The target was a histidine phosphatase family protein from Pseudomonadota, possibly a single domain of it. Its site combined a helical surface of aromatic and basic side chains with neighboring loops and the C-terminal tail.

Target sequence: MSHIITRWWWIRHAPVTVANGRLYGQRNLPADISDKKIFSHLAEIIPKPSIWITTPLQRTTQTANAIANAAGINPEYKIESAFIEQNFGDWQGMTWEELRKSKNNGFHRFWVAPANESAPSGESFIDVMKRVNPAIDKLTKTYKGKNIISVAHGGSIRAAIAHALKLSPENALGIMIENCSLSIIDHIKGPSKGEEWRINTINSYPHFNTQEKLP

Starting minibinder: MTEEEYVAKALELVKDNADSVEYADAEIEGDTAYVAVEYKRGGREYIAFFALDEDGDVQRSNIVEK

Structure prediction before any mutation:
Amino acid sequence: MSHIITRWWWIRHAPVTVANGRLYGQRNLPADISDKKIFSHLAEIIPKPSIWITTPLQRTTQTANAIANAAGINPEYKIESAFIEQNFGDWQGMTWEELRKSKNNGFHRFWVAPANESAPSGESFIDVMKRVNPAIDKLTKTYKGKNIISVAHGGSIRAAIAHALKLSPENALGIMIENCSLSIIDHIKGPSKGEEWRINTINSYPHFNTQEKLP
Amino acid sequence: MTEEEYVAKALELVKDNADSVEYADAEIEGDTAYVAVEYKRGGREYIAFFALDEDGDVQRSNIVEK
Repeated sequence: MSHIITRWWWIRHAPVTVANGRLYGQRNLPADISDKKIFSHLAEIIPKPSIWITTPLQRTTQTANAIANAAGINPEYKIESAFIEQNFGDWQGMTWEELRKSKNNGFHRFWVAPANESAPSGESFIDVMKRVNPAIDKLTKTYKGKNIISVAHGGSIRAAIAHALKLSPENALGIMIENCSLSIIDHIKGPSKGEEWRINTINSYPHFNTQEKLP
Repeated sequence: MTEEEYVAKALELVKDNADSVEYADAEIEGDTAYVAVEYKRGGREYIAFFALDEDGDVQRSNIVEK
């Protein structure tokens, strides 16, 4: 009896370039898929066949399409609502300037230690973890032994990494997840009743100049 | 401490890392002053967030790229 490996391939959607300096969260803005080299690179390394998952937000499906087209395939996508980005509630659509000038809205406190704070009518990062973690476990069981490509968001990917490593919510938020980055996480079961998560890769980005990544 | 004094403390914390400071303000909640400092470095824009106690000592901080 051998180990059963379910491999998760987490990809953060391509950049949103039409936000106009406004916090977007769950606003359904399109992805900028103009950088063809990134999608060709991802297409070369993703597994075939795979289970493909997106979220309800169009930028994840647009990014998945760009990768699939570069790979010459046309997969069906399972839409997983639990993987949608953090809801920033009443702050969605506001500029940073508008938010910081709105006294007594909790904006300053939120960004100091954001894990258990929430925008008005929104979610905390802990709330994101509460919906993401069970969905990961269910999908891992459903697709046991397979490759799962999940095109999702910075918040949900950080939650997936935290789930695997049992990170505190605050430590999870310290993980950089760039647009179009790849994070690979294995679920390993057996040969007995043991199971574990193993991180293969975090935030792998096809860049040719490391200066572009650091301020 | 006043909001102005808290802002001055936070500005000292970022001055060596900032090419320019664009904006700073504070919001006092109980015994904690929450200060935001917007600054530029290397052509990028950041906001540093601080939680300062009544003596102006840093209890927590975070940096977000805009």

All structures and effects described here were predicted by computation, and none was tested experimentally. Each round modified the best design so far, called the parent. The binder had 66 residues, so higher numbers always denote target residues.

## Round 1: D25Q, I47V and V64L

Binder D25 hydrogen-bonded to target H108, I47 touched W96, and V64 touched W96 and W111. Together, the replacements were predicted to be unfavorable for binding. Q25 met H108 without the hydrogen bond, V47 retained W96, and L64 retained only W111. Either loss may have mattered.

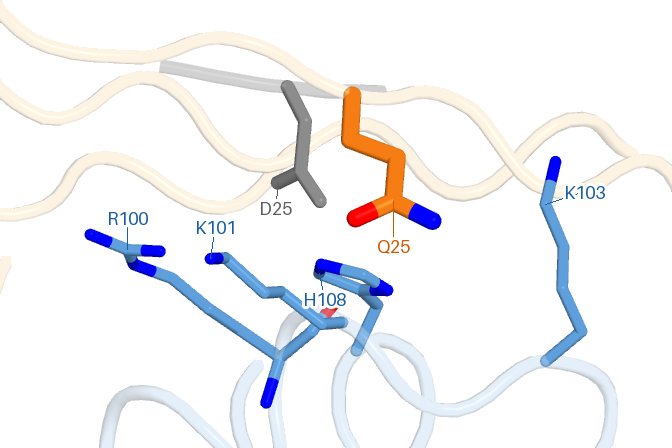
D25Q is shown near target R100, K101, K103 and H108, with the old side chain gray, the new orange and target residues blue. The close-ups each come from a single predicted structure, whose polar contacts are dashed; the discussion ignores those that don't recur across predictions.

## Round 2: E29R, Y46F and R60L

E29 formed a salt bridge with target R109, Y46 touched P215, and R60 lay against V112 and A113. My guess from the model was that these replacements weakened binding. F46 retained P215, but L60 lacked a steady partner and R29 brought positive charge beside R109, plausibly turning attraction into repulsion.

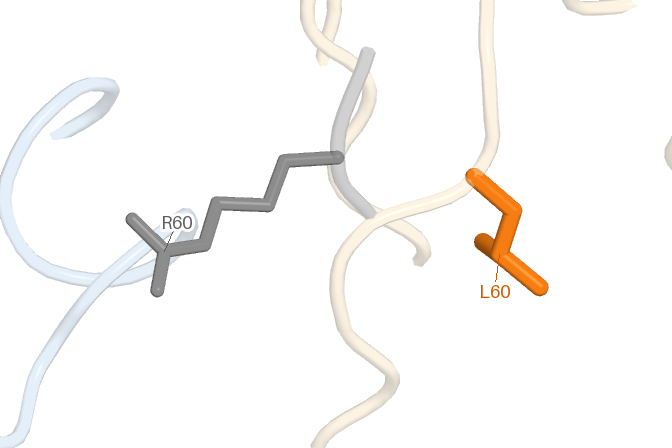
R60L is shown with the old binder laid onto the new pose and no target residue close enough to draw.

## Round 3: F49V

F49, on the fourth strand, nestled among target F107, H108, W111 and V112. When F49V was applied, contact with the target was expected to weaken. The binder could no longer be placed reliably, perhaps because valine was too short to fill this aromatic patch.

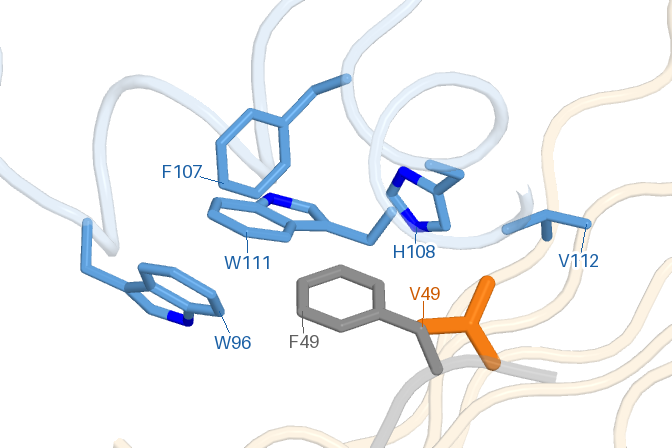
F49V is shown with target W96, F107, H108, W111 and V112.

## Round 4: E27N

E27, on the second strand, touched target K103 and hydrogen-bonded to the N104 backbone. For the E27N variant, predicted binding improved, and it became the parent. N27 hydrogen-bonded to K103 and H108, suggesting that a shorter, neutral amide suited this polar edge.

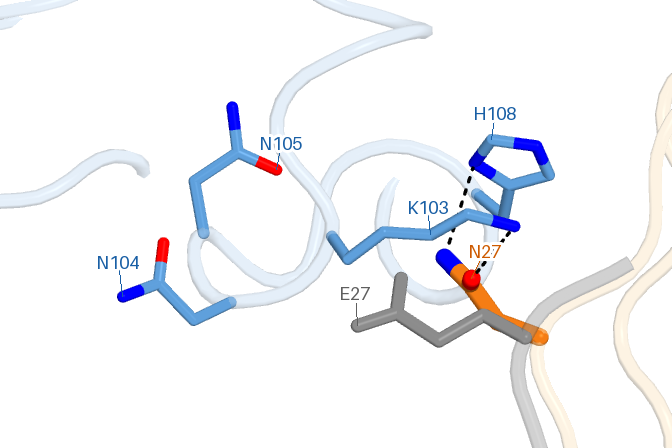
E27N is shown with target K103, N104, N105 and H108.

## Round 5: V35H, A36V and E65R

V35 and A36 only grazed target H108, and E65 had no steady partner. The combination was computed to be favorable for binding and was carried forward. H35 remained peripheral, V36 rested against R100 and H108, and R65 formed a salt bridge with E178. Better filling and charge pairing could both have contributed.

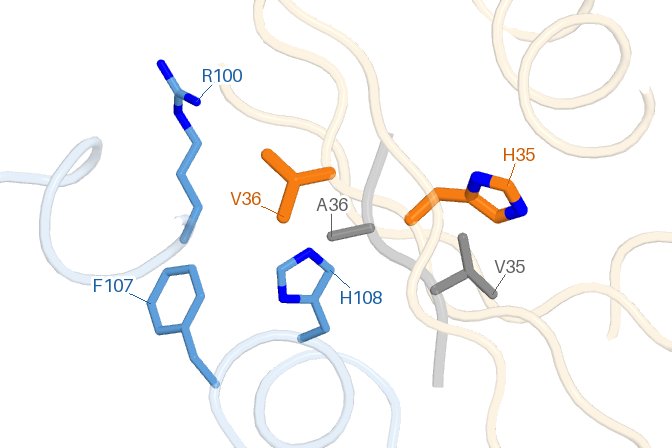
A36V and V35H are shown with target R100, F107 and H108.

## Round 6: V64I

V64, on the fifth strand, touched target W111. My reading of the prediction was that V64I strengthened binding, and it was retained. I64 still met W111, while binder Y46 gained M176 and E178, and R44 exchanged its E212 salt bridge for contact with Y205. The added methyl group may have adjusted how the sheet sat.

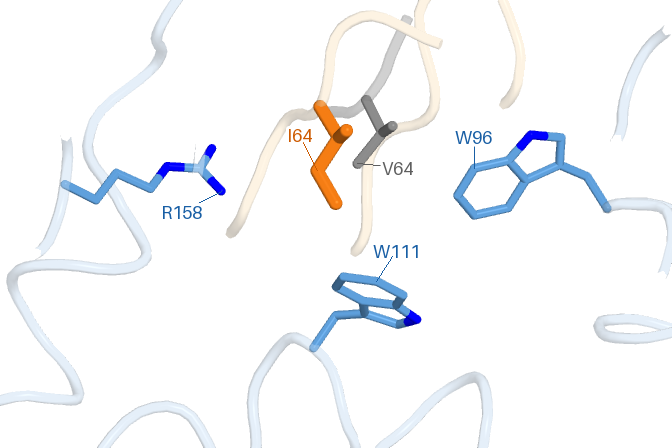
V64I is shown with target W96, W111 and R158.

## Round 7: Y23D and R41H

Y23 lay against target R100 and hydrogen-bonded to it; R41 touched E212 and K213, bonding to the latter's backbone. With both replacements applied, binding was expected to weaken. D23 formed a salt bridge with R100, and H41 touched K213 through P215. These contacts apparently did not offset losses that included the tyrosine ring and binder N62's hydrogen bond to R158.

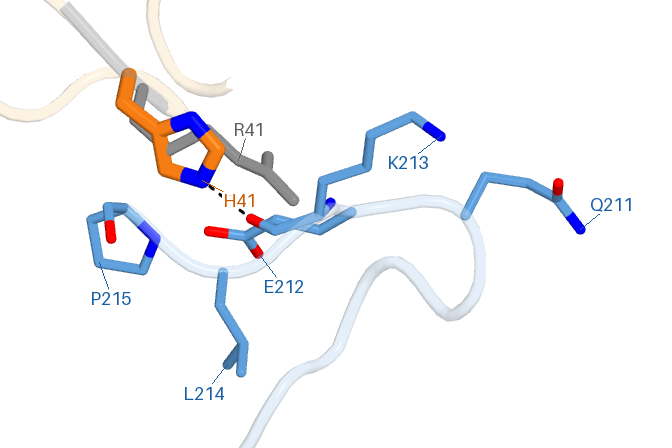
R41H is shown with target Q211 through P215.

## Round 8: A51L

A51, on the fourth strand, rested on target V112. For the A51L variant, modelled binding deteriorated. L51 still touched V112, but binder R41 lost E212, and R44 lost E178 and Y205. The extra bulk may have shifted the binder.

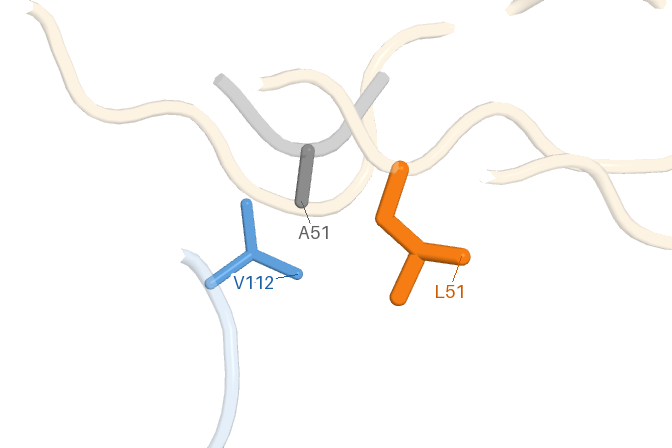
A51L is shown with target V112.

## Round 9: H35E and F49M

H35 skimmed target H108, while F49 contacted F107 and W111. The pair was predicted to be strongly unfavorable for binding. E35 stayed marginal, M49 kept only W111, and binder V36 lost R100 and F107. Removing the phenyl ring plausibly loosened this patch, although the new charge could have shared responsibility.

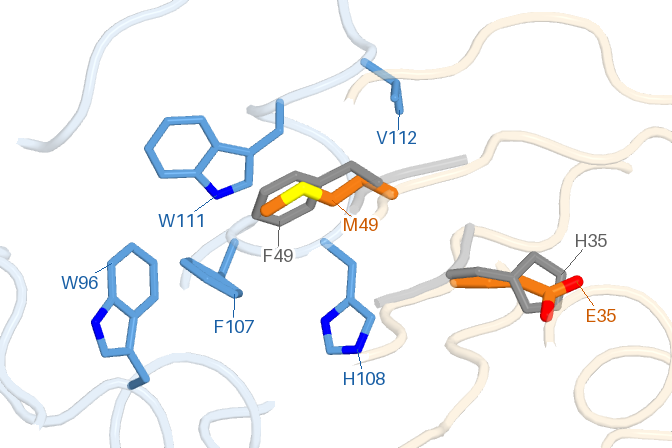
F49M and H35E are shown with target W96, F107, H108, W111 and V112.

## Round 10: R41Q and V58A

R41 contacted target E212 and K213, whereas loop residue V58 had no steady partner. My guess from the model was that the pair strengthened binding, and both replacements entered the parent. Q41 preserved the hydrogen bond to the K213 backbone and added P215; A58 stayed out of contact. Binder R44 switched its salt bridge from E178 to E212, and the R65 backbone bonded to target R12. Glutamine may have fitted the tail better, but its effect was not isolated.

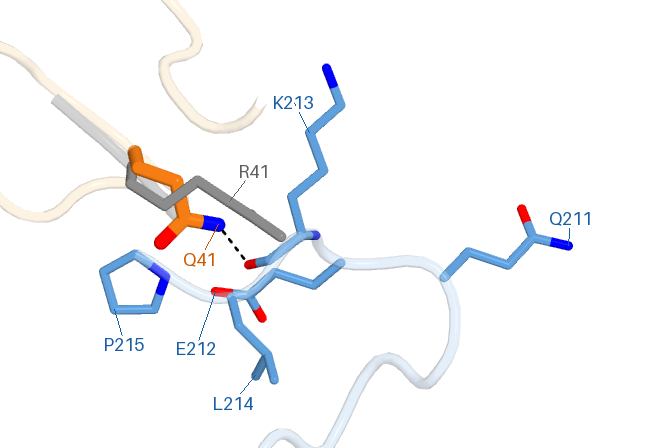
R41Q is shown with target Q211 through P215.

## Round 11: Y23Q and F49L

Y23 engaged target R100, and F49 engaged F107 and W111. When both were replaced, contact with the target was expected to weaken greatly. No dependable binding arrangement emerged, possibly because both aromatic supports had gone at once.

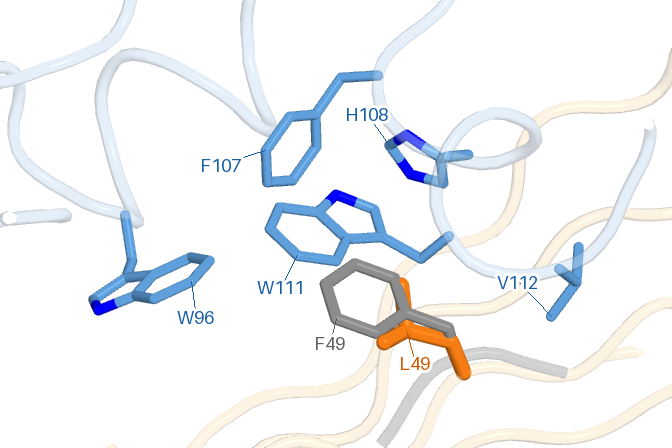
F49L is shown on the earlier design's pose with target W96, F107, H108, W111 and V112.

## Round 12: F49Y

The parent's F49 ring lay against target F107 and W111. For the F49Y variant, predicted binding deteriorated sharply. The binder's placement became uncertain. Since tyrosine adds only a hydroxyl, the patch probably lacked room or a polar partner for it.

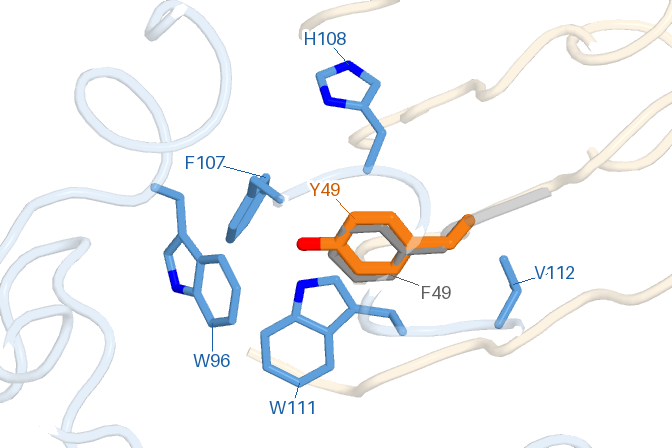
F49Y is shown on the earlier design's pose with target W96, F107, H108, W111 and V112.

## Round 13: I47V

I47 leaned on target W96. I47V was computed to be roughly neutral for binding, and the parent stood. V47 retained W96, which binder F49 now also reached. This tolerance suggested that D25Q or V64L explained round 1, although the parent had since changed.

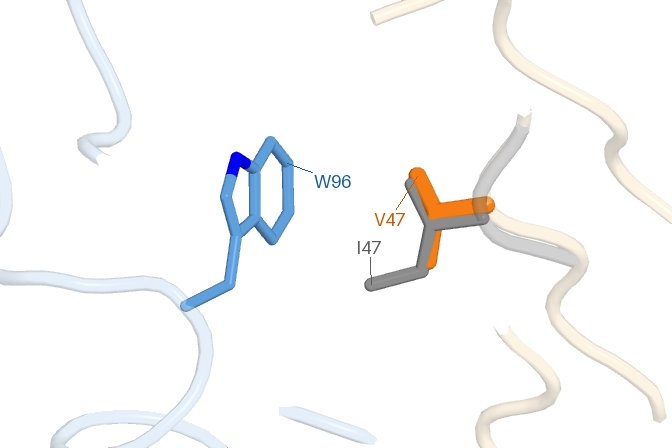
I47V is shown with target W96.

## Round 14: A51Y

A51 now only brushed target V112. I took the prediction to mean that A51Y weakened binding severely. No reliable complex was obtained, which, alongside the leucine result, suggested limited space beside V112.

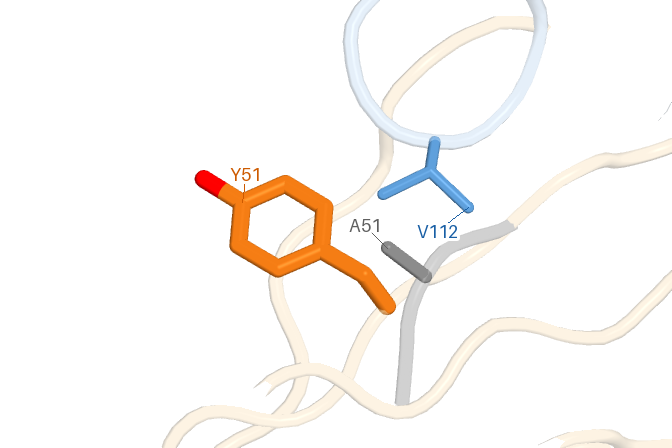
A51Y is shown with target V112.

## Round 15: D25A and Q41I

D25 hydrogen-bonded to target H108, and Q41 to the K213 backbone. When these replacements were applied, binding was expected to weaken markedly. A25 lost steady contact, while I41 touched K213 and P215 without the bond. Nonpolar side chains cannot supply such hydrogen bonds, a likely cause that could not be apportioned between the positions.

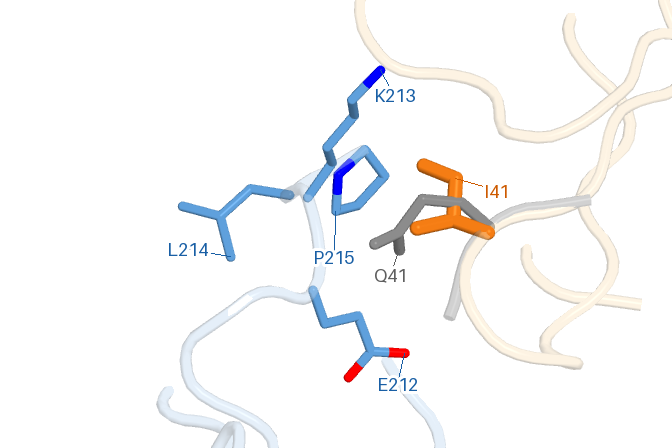
Q41I is shown with target E212 through P215.

## Round 16: G42Y and A51L

Loop residue G42 scarcely reached target E212, and A51 scarcely reached V112. For this variant, modelled binding persisted about unchanged, and the parent was kept. Y42 touched E212 and K213 and bonded to the Q211 and K213 backbones. L51 met V112, but binder E29 lost its R109 salt bridge. Gains at the tail may have balanced a cost from leucine.

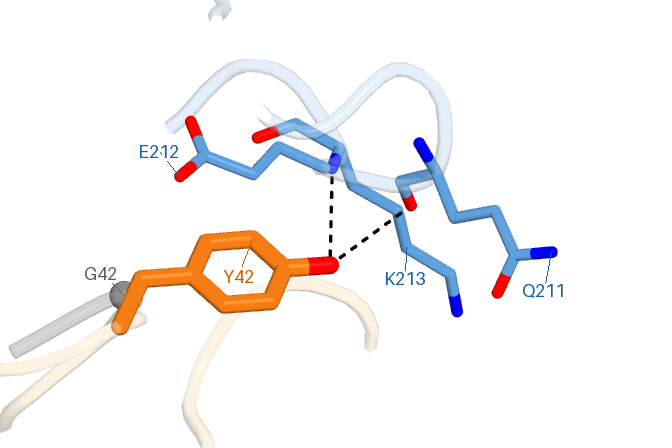
G42Y is shown with target Q211, E212 and K213.

## Round 17: H35V

H35 made only glancing contact with target H108. Reverting it was predicted to be unfavorable for binding. V35 had no steady partner, and binder D25 no longer rested against H108. Histidine therefore seemed useful in itself, although its sparse contacts did not explain why.

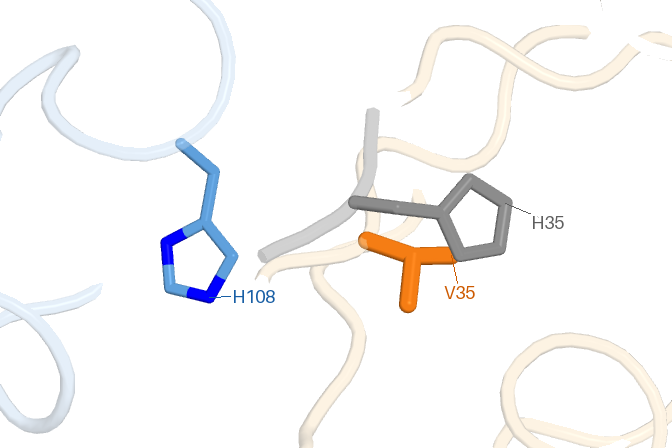
H35V is shown with target H108.

## The resulting design

The best design was that of round 10, carrying E27N, V35H, A36V, R41Q, V58A, V64I and E65R. It was predicted to bind far better than the start, with a confidently modelled interface.

Final sequence: MTEEEYVAKALELVKDNADSVEYADANIEGDTAYHVVEYKQGGREYIAFFALDEDGDAQRSNIIRK

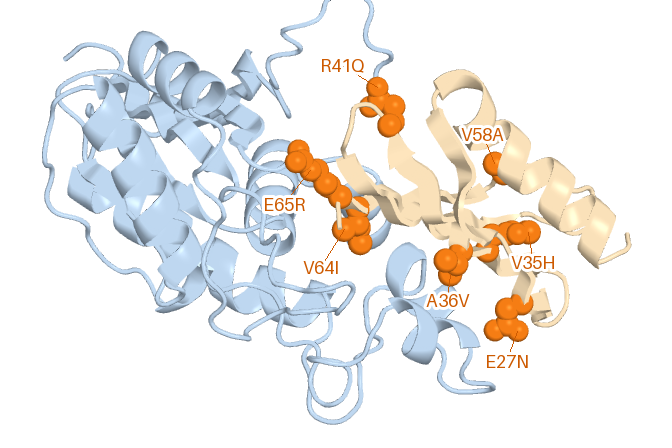
The final complex is shown with the target pale blue, the binder pale orange and side chains differing from the start as orange spheres.

The predictions favored phenylalanine at binder position 49, against target F107 and W111, surrounded by compact branched side chains: valine at 36, isoleucine at 64, and isoleucine or valine at 47. They also preferred a small residue at 51 and histidine at 35.

Around this center, they favored complementary polar groups: binder Y23 and E38 at target R100, D25 and N27 at H108, E29 at R109, Q41 at the K213 backbone, and R65 at E178. They argued against replacing F49 or enlarging A51 and, less certainly because those replacements came in groups, against placing positive charge beside R109 or removing the hydrogen bonds at positions 25 and 41.